Nanobody mutations at the surface of ClpS

The surface covered by this nanobody consisted of a largely polar loop and neighbouring helices bearing methionines, valines, a glutamate and a histidine. It belonged to ClpS, the ATP-dependent Clp protease adapter protein from Mastigocoleus.

The target sequence, possibly one domain of the protein: MSVETIEKRSTSRKIAPRYRVLLHNDPFNSMEYVVQVLLTTVPSLTQPQAVSIMMEAHTSGVALVITCALEHAEFYSETLKENGLTSTIEPED

The starting nanobody: QVQLVESGGGSVQAGGSLRLSCAASGSTSSISVVGWFRQAPGKEREGVAALIISFGVTYYANSVKGRFTVSLDNAKNTVYLQMNSLKPEDTALYYCAAALESFWGLLSPSSYDYWGQGTQVTVSA

Folding the sequences together gives this model.
Amino acid sequence: MSVETIEKRSTSRKIAPRYRVLLHNDPFNSMEYVVQVLLTTVPSLTQPQAVSIMMEAHTSGVALVITCALEHAEFYSETLKENGLTSTIEPED
Amino acid sequence: QVQLVESGGGSVQAGGSLRLSCAASGSTSSISVVGWFRQAPGKEREGVAALIISFGVTYYANSVKGRFTVSLDNAKNTVYLQMNSLKPEDTALYYCAAALESFWGLLSPSSYDYWGQGTQVTVSA
């Protein structure tokens, strides 16, 4: 041992939970508008990714936009809703 | 304000190919989606393919995936439907349609504002 010791564990460190940001189908907005809002709201998305997300929401009813920490997920989802889109978040697990 | 004219239909043996054309005139810059539909005798009109103009994205009915391809020639305001590996079940009157807005139901006839008169495709066994 060695001292391994029961050393102080990092038990105070928290595992940050991850949340899925979802986009739901939208009969009121054009496909071009949805893509524009996705690109401006979530800067890490490329145009092909935003088009794919919009098409999945359109054809399947819901699409995953991004998975991230709660604070960012809340920001992205609220920003999508402020722009007239329908969005929810859910825990990854 | 939009006129659509299909051409390129005809008779072909199973396994053959045809290319349909949809020439658009009038207020063509306002078109957001072009769709292809078909109607066999005694059946409802069904969506075959769609092209979302701004993104160049295509969407296909499961029955034609891998066999049919939509393309656009902007200079001619013409959308094409390339049909390969044709089957007798593809026999129908084929229509192109245009929508001014890219909302729901890409393969639903009710989503489209303007329609051509149709061109007949006949595939013999």

Residues are numbered sequentially along each chain, without an antibody numbering scheme. Each candidate was made from the best design so far, called the parent, and every mutation was in the nanobody. All structures were predicted, and each outcome came from comparing computed interfaces, with nothing measured.

1. S54E in CDR2 and L106Y in CDR3 together scored below the starting design. Neither nanobody could be placed reliably on ClpS, so no contacts could explain the effect of the added charge and larger ring.

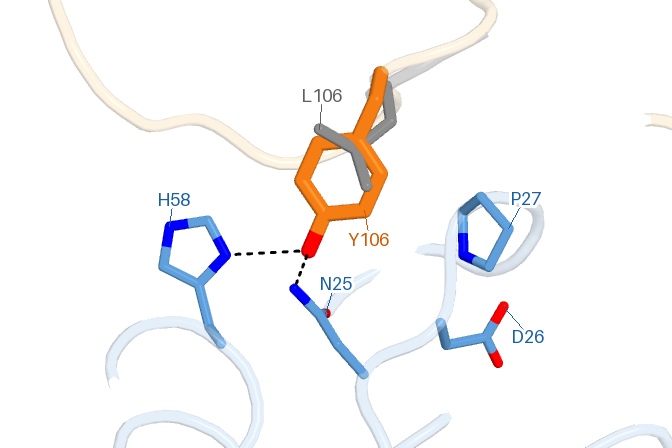
L106Y near target N25, D26, P27 and H58, with the old binder laid onto the new pose, the old side chain gray, the new one orange and target residues blue. Here and below, any dashes link polar atoms that lie close in one sampled model; a bond that most other predictions lack is treated as absent in the text.

2. F103Y and G105R, both in CDR3, left predicted binding about the same. Adding a hydroxyl and a long, positive side chain left the binding geometry uncertain, and the starting design remained the parent.

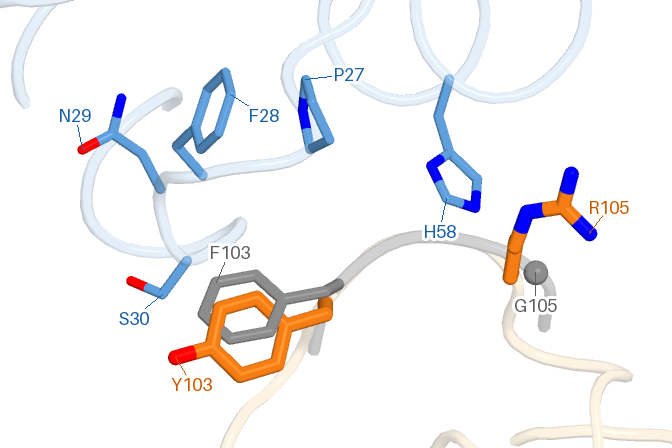
F103Y and G105R beside target P27, F28, N29, S30 and H58.

3. With V57I in CDR2 and S102W in CDR3, the candidate underperformed in silico. Both side chains grew, but without a dependable model of the complex, neither could be tied to a clash.

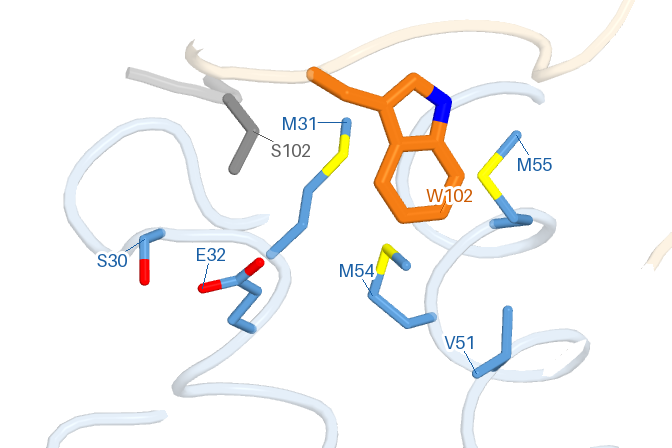
S102W among target S30, M31, E32, V51, M54 and M55.

4. S102A alone was predicted to bind more tightly, and this candidate became the parent. The nanobody now took up a well-defined position, with A102 resting against target M31 and the two backbones sharing a hydrogen bond. Serine has the same backbone groups, so the likely benefit was a small, nonpolar side chain that sat more comfortably beside methionine.

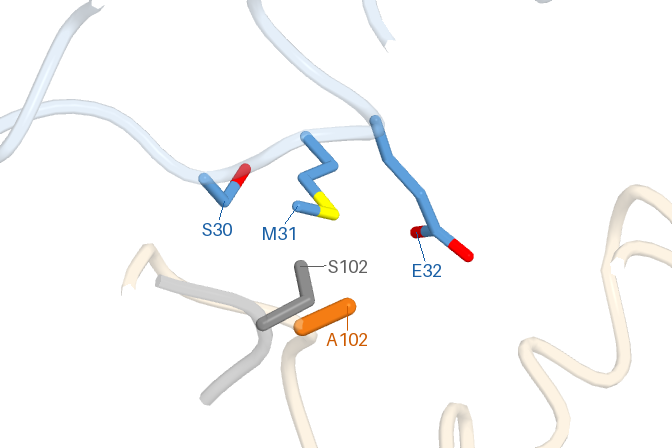
S102A with target S30, M31 and E32.

5. W104F in CDR3 scored level with the parent and was not kept. The tryptophan had touched target N25, P27, A57 and H58. Phenylalanine retained N25 and H58 and exchanged the others for D26, M31 and M54, apparently an even trade.

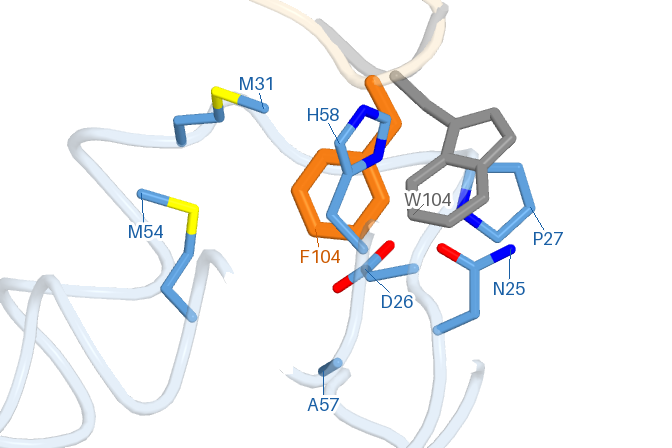
W104F among target N25, D26, P27, M31, M54, A57 and H58.

6. G105M with L106I was predicted to destabilize the complex greatly. In the parent, G105 had grazed target H58, while L106 lay against target M31 and H58; the candidate could no longer be placed with confidence. The loop may have needed glycine's flexibility, leucine's shape or both.

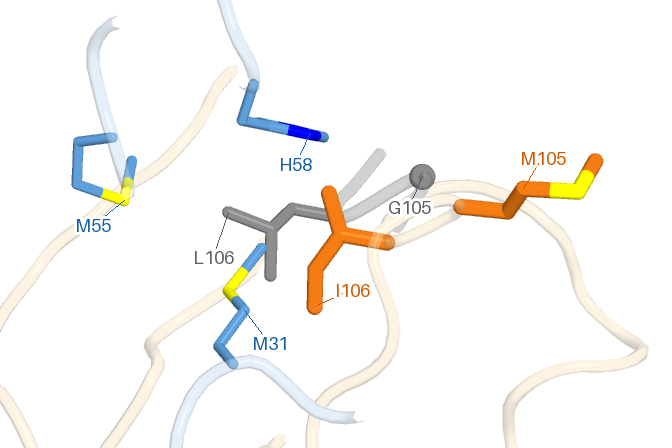
G105M and L106I near target M31, M55 and H58.

7. F103Y combined with W104F outperformed the parent in silico, and both were carried forward. Y103 kept the old contacts with target N29 and S30 and added F28. F104 met target N25, D26, P27 and H58, gaining D26 and giving up A57. Since W104F alone had been neutral, the gain probably involved tyrosine's wider coverage of the target loop, perhaps in cooperation with F104.

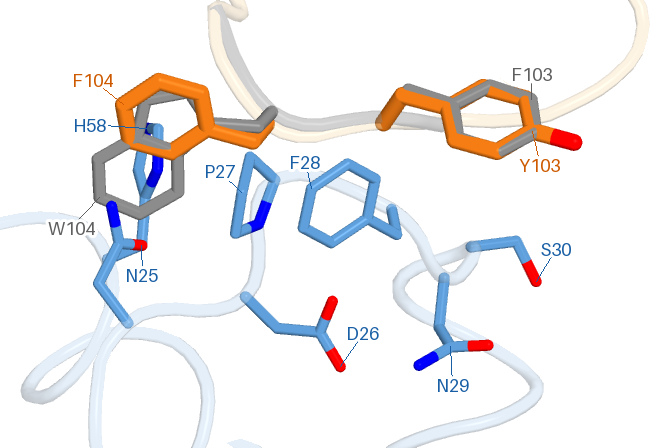
F103Y and W104F along target residues N25 to S30 and H58.

8. I52L in CDR2 made little difference to predicted binding, and the parent stayed. Either isomer supplied a hydrophobic partner for target M31. Elsewhere, binder E101 lost its contact with target S30, at no evident cost.

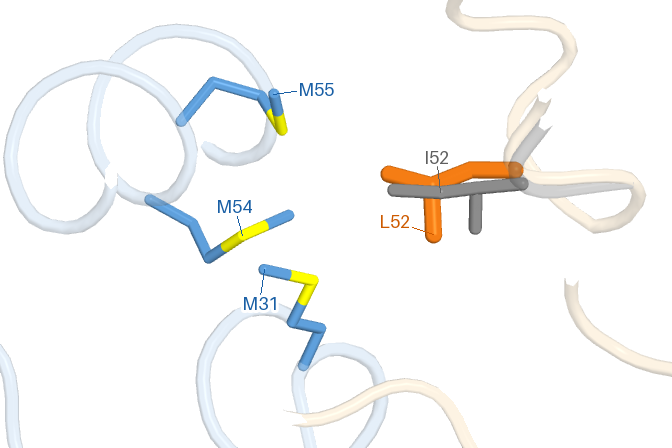
I52L beside target M31, M54 and M55.

9. The candidate with F55L in CDR2 and E101T in CDR3 was predicted to bind more weakly. F55 had spread across target M31, E32, V35, V51 and M54, whereas leucine reached only M31 and E32. T101 merely brushed target S30, where glutamate had rested. Binder S54 gained a contact with target E32, but uncovering the hydrophobic helical surface plausibly cost more.

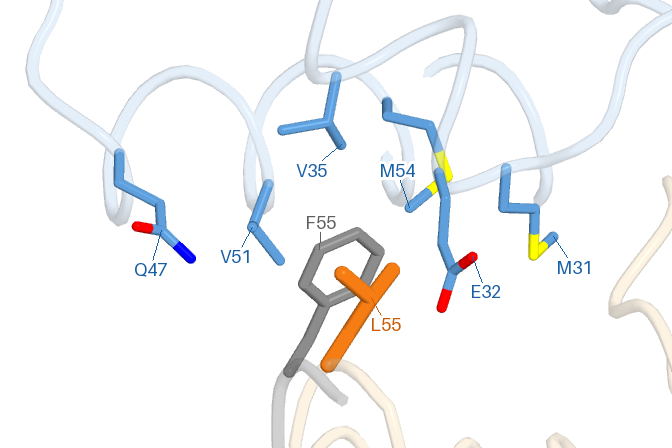
F55L with target M31, E32, V35, Q47, V51 and M54.

10. I52L together with S111N in CDR3 scored far above the parent, and both were kept. L52 lay against target M31 as isoleucine had, and neither residue at binder position 111 made a lasting target contact. Elsewhere, binder F104 left target P27 and gained V34 and A57, the backbone of binder G105 formed a hydrogen bond to target H58, and binder E101 left target S30. Because I52L alone had been neutral, N111 seemed to matter, by itself or with L52. It may have reshaped CDR3 indirectly, though the contacts did not show how.

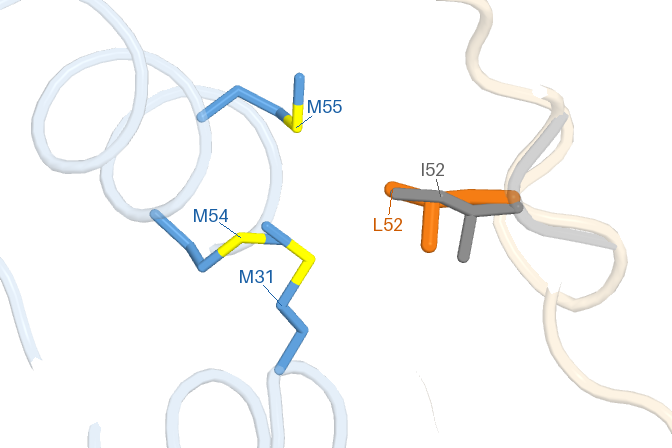
I52L near target M31, M54 and M55.

11. I31L in CDR1 and L100K in CDR3 performed much like the parent in silico and were set aside. Neither position engaged ClpS consistently before or after, which may explain why even a new charge was tolerated.

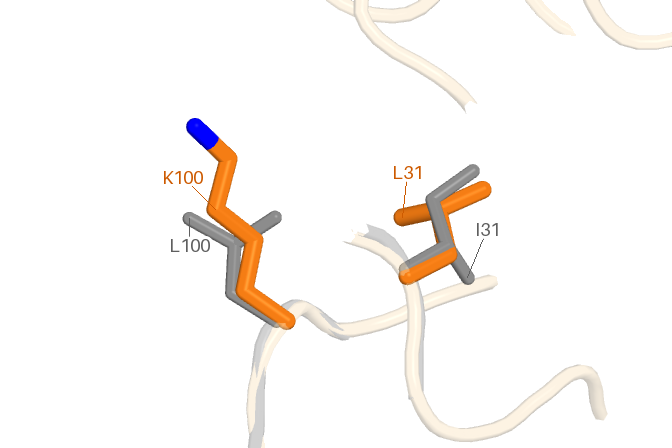
I31L and L100K, with no target residue close enough to be drawn.

12. S32G in CDR1 and F104Y were predicted to destabilize the complex. Binder position 32 only skimmed target E32 in either form. F104 had nestled among target N25, D26, M31, V34, M54, A57 and H58, but tyrosine met just N25, P27 and H58, suggesting that its hydroxyl suited the hydrophobic recess poorly. Binder A102 gained a backbone hydrogen bond to target E32. Binder E101 regained target S30 but also approached the negative E32, a possible source of repulsion.

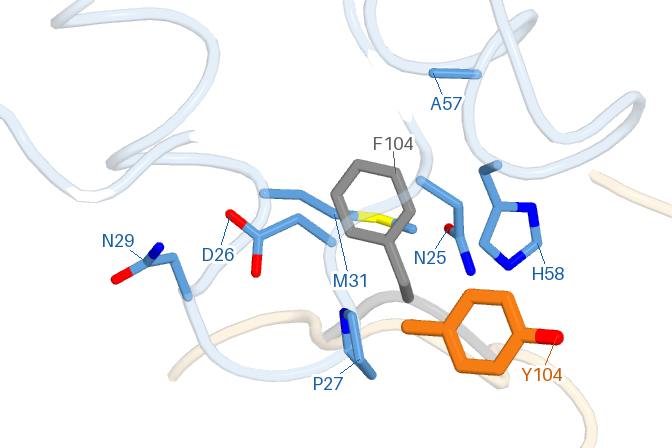
F104Y among target N25, D26, P27, N29, M31, A57 and H58.

13. Y103G plus L106F scored far below the parent. Y103 had covered target F28, N29 and S30, while L106 had touched target M31, M55 and H58 and hydrogen-bonded to that histidine through its backbone. The candidate had no reliable binding geometry. Removing one ring could have cost support, and adding the other could have caused crowding, but the effects were not separable.

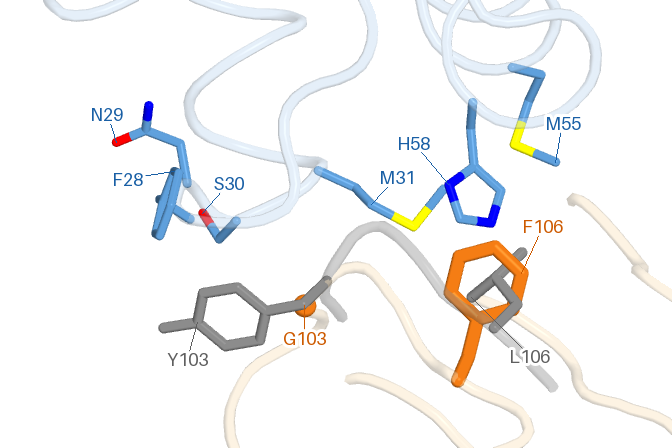
Y103G and L106F with target F28, N29, S30, M31, M55 and H58.

14. Pairing F55L with Y103W gave a candidate predicted to bind much more weakly. L55 touched target M31 and E32, giving up phenylalanine's reach to V35, V51 and M54. W103, despite its size, held target N29 and S30 but missed F28. Binder S54 gained target E32, while binder F104 lost target M31, V34 and M54. Both candidates carrying F55L had thus shed the same helical contacts, suggesting a need for the ring, although that mutation was never tested alone.

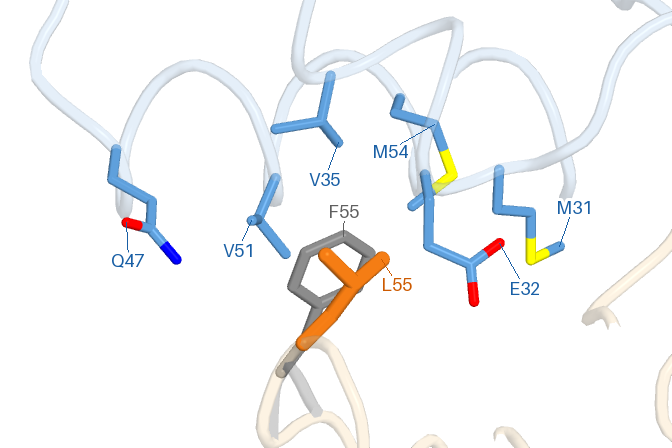
F55L beside target M31, E32, V35, Q47, V51 and M54.

15. V57L and Y103L underperformed by a wide margin in silico. L57 kept valine's contact with target M55, but L103 retained only target S30, losing F28 and N29. Binder Y59 and L106 both parted from target M55, although binder S54 gained target E32. Leucine may have been a poor substitute for a flat ring along the loop, and the longer side chain at 57 may have displaced its neighbours.

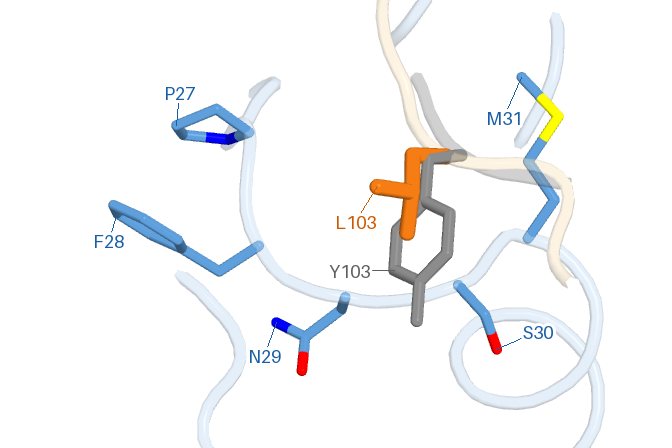
Y103L along target P27, F28, N29, S30 and M31.

16. For V57F and Y59H, both in CDR2, the prediction was much weaker binding. F57 added target V51 to the existing M55 contact. However, Y59 had leaned on target M55, H58 and T59, and histidine only grazed the latter two. Binder F104 also lost target V34 and A57, and binder L106 lost its backbone hydrogen bond to target H58, so the disturbance appeared to spread into CDR3.

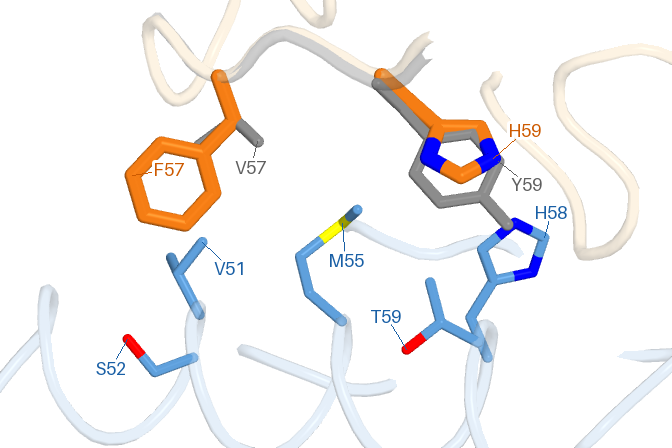
V57F and Y59H near target V51, S52, M55, H58 and T59.

17. Y59T on its own scored far below the parent. The short threonine maintained none of tyrosine's contacts with target M55, H58 and T59. Binder F104 lost target V34, and binder L106 lost both target M55 and its hydrogen bond to H58. This single mutation isolated the importance of Y59, whose ring probably both covered the helix and helped to hold CDR3 in place.

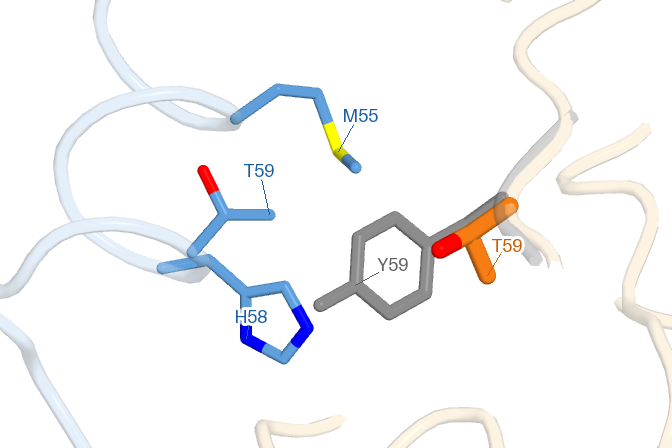
Y59T with target M55, H58 and T59.

The best design overall was candidate 10, carrying I52L, S102A, F103Y, W104F and S111N. It scored far above the start and had a confidently modelled interface.

Its sequence: QVQLVESGGGSVQAGGSLRLSCAASGSTSSISVVGWFRQAPGKEREGVAALLISFGVTYYANSVKGRFTVSLDNAKNTVYLQMNSLKPEDTALYYCAAALEAYFGLLSPSNYDYWGQGTQVTVSA

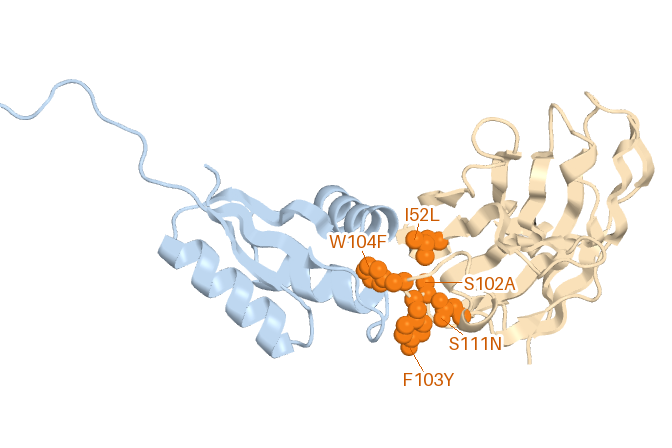
The whole final complex, with ClpS pale blue, the nanobody pale orange and the side chains that differ from the start as orange spheres.

In the binder's CDR3, the predictions favored a small alanine at 102 against target M31, tyrosine at 103 along target F28 to S30, and phenylalanine at 104 reaching toward target V34, M54 and A57. They favored keeping G105 and L106, whose backbones hydrogen-bonded to target H58, and including N111 away from the interface, at least alongside L52.

In CDR2, they favored aromatic F55 and Y59 across the target helices, with aliphatic L52 and V57 against target M31 and M55 respectively, and binder S54 hydrogen-bonding to target E32. The clearest thing to avoid was shortening Y59. Paired mutations also argued, less directly, against removing the ring at 55, replacing Y103, adding a hydroxyl at 104, enlarging 57 or altering 105 and 106. Overall, the predictions favored closely fitted rings on this surface, with small residues where the backbone had to approach the target.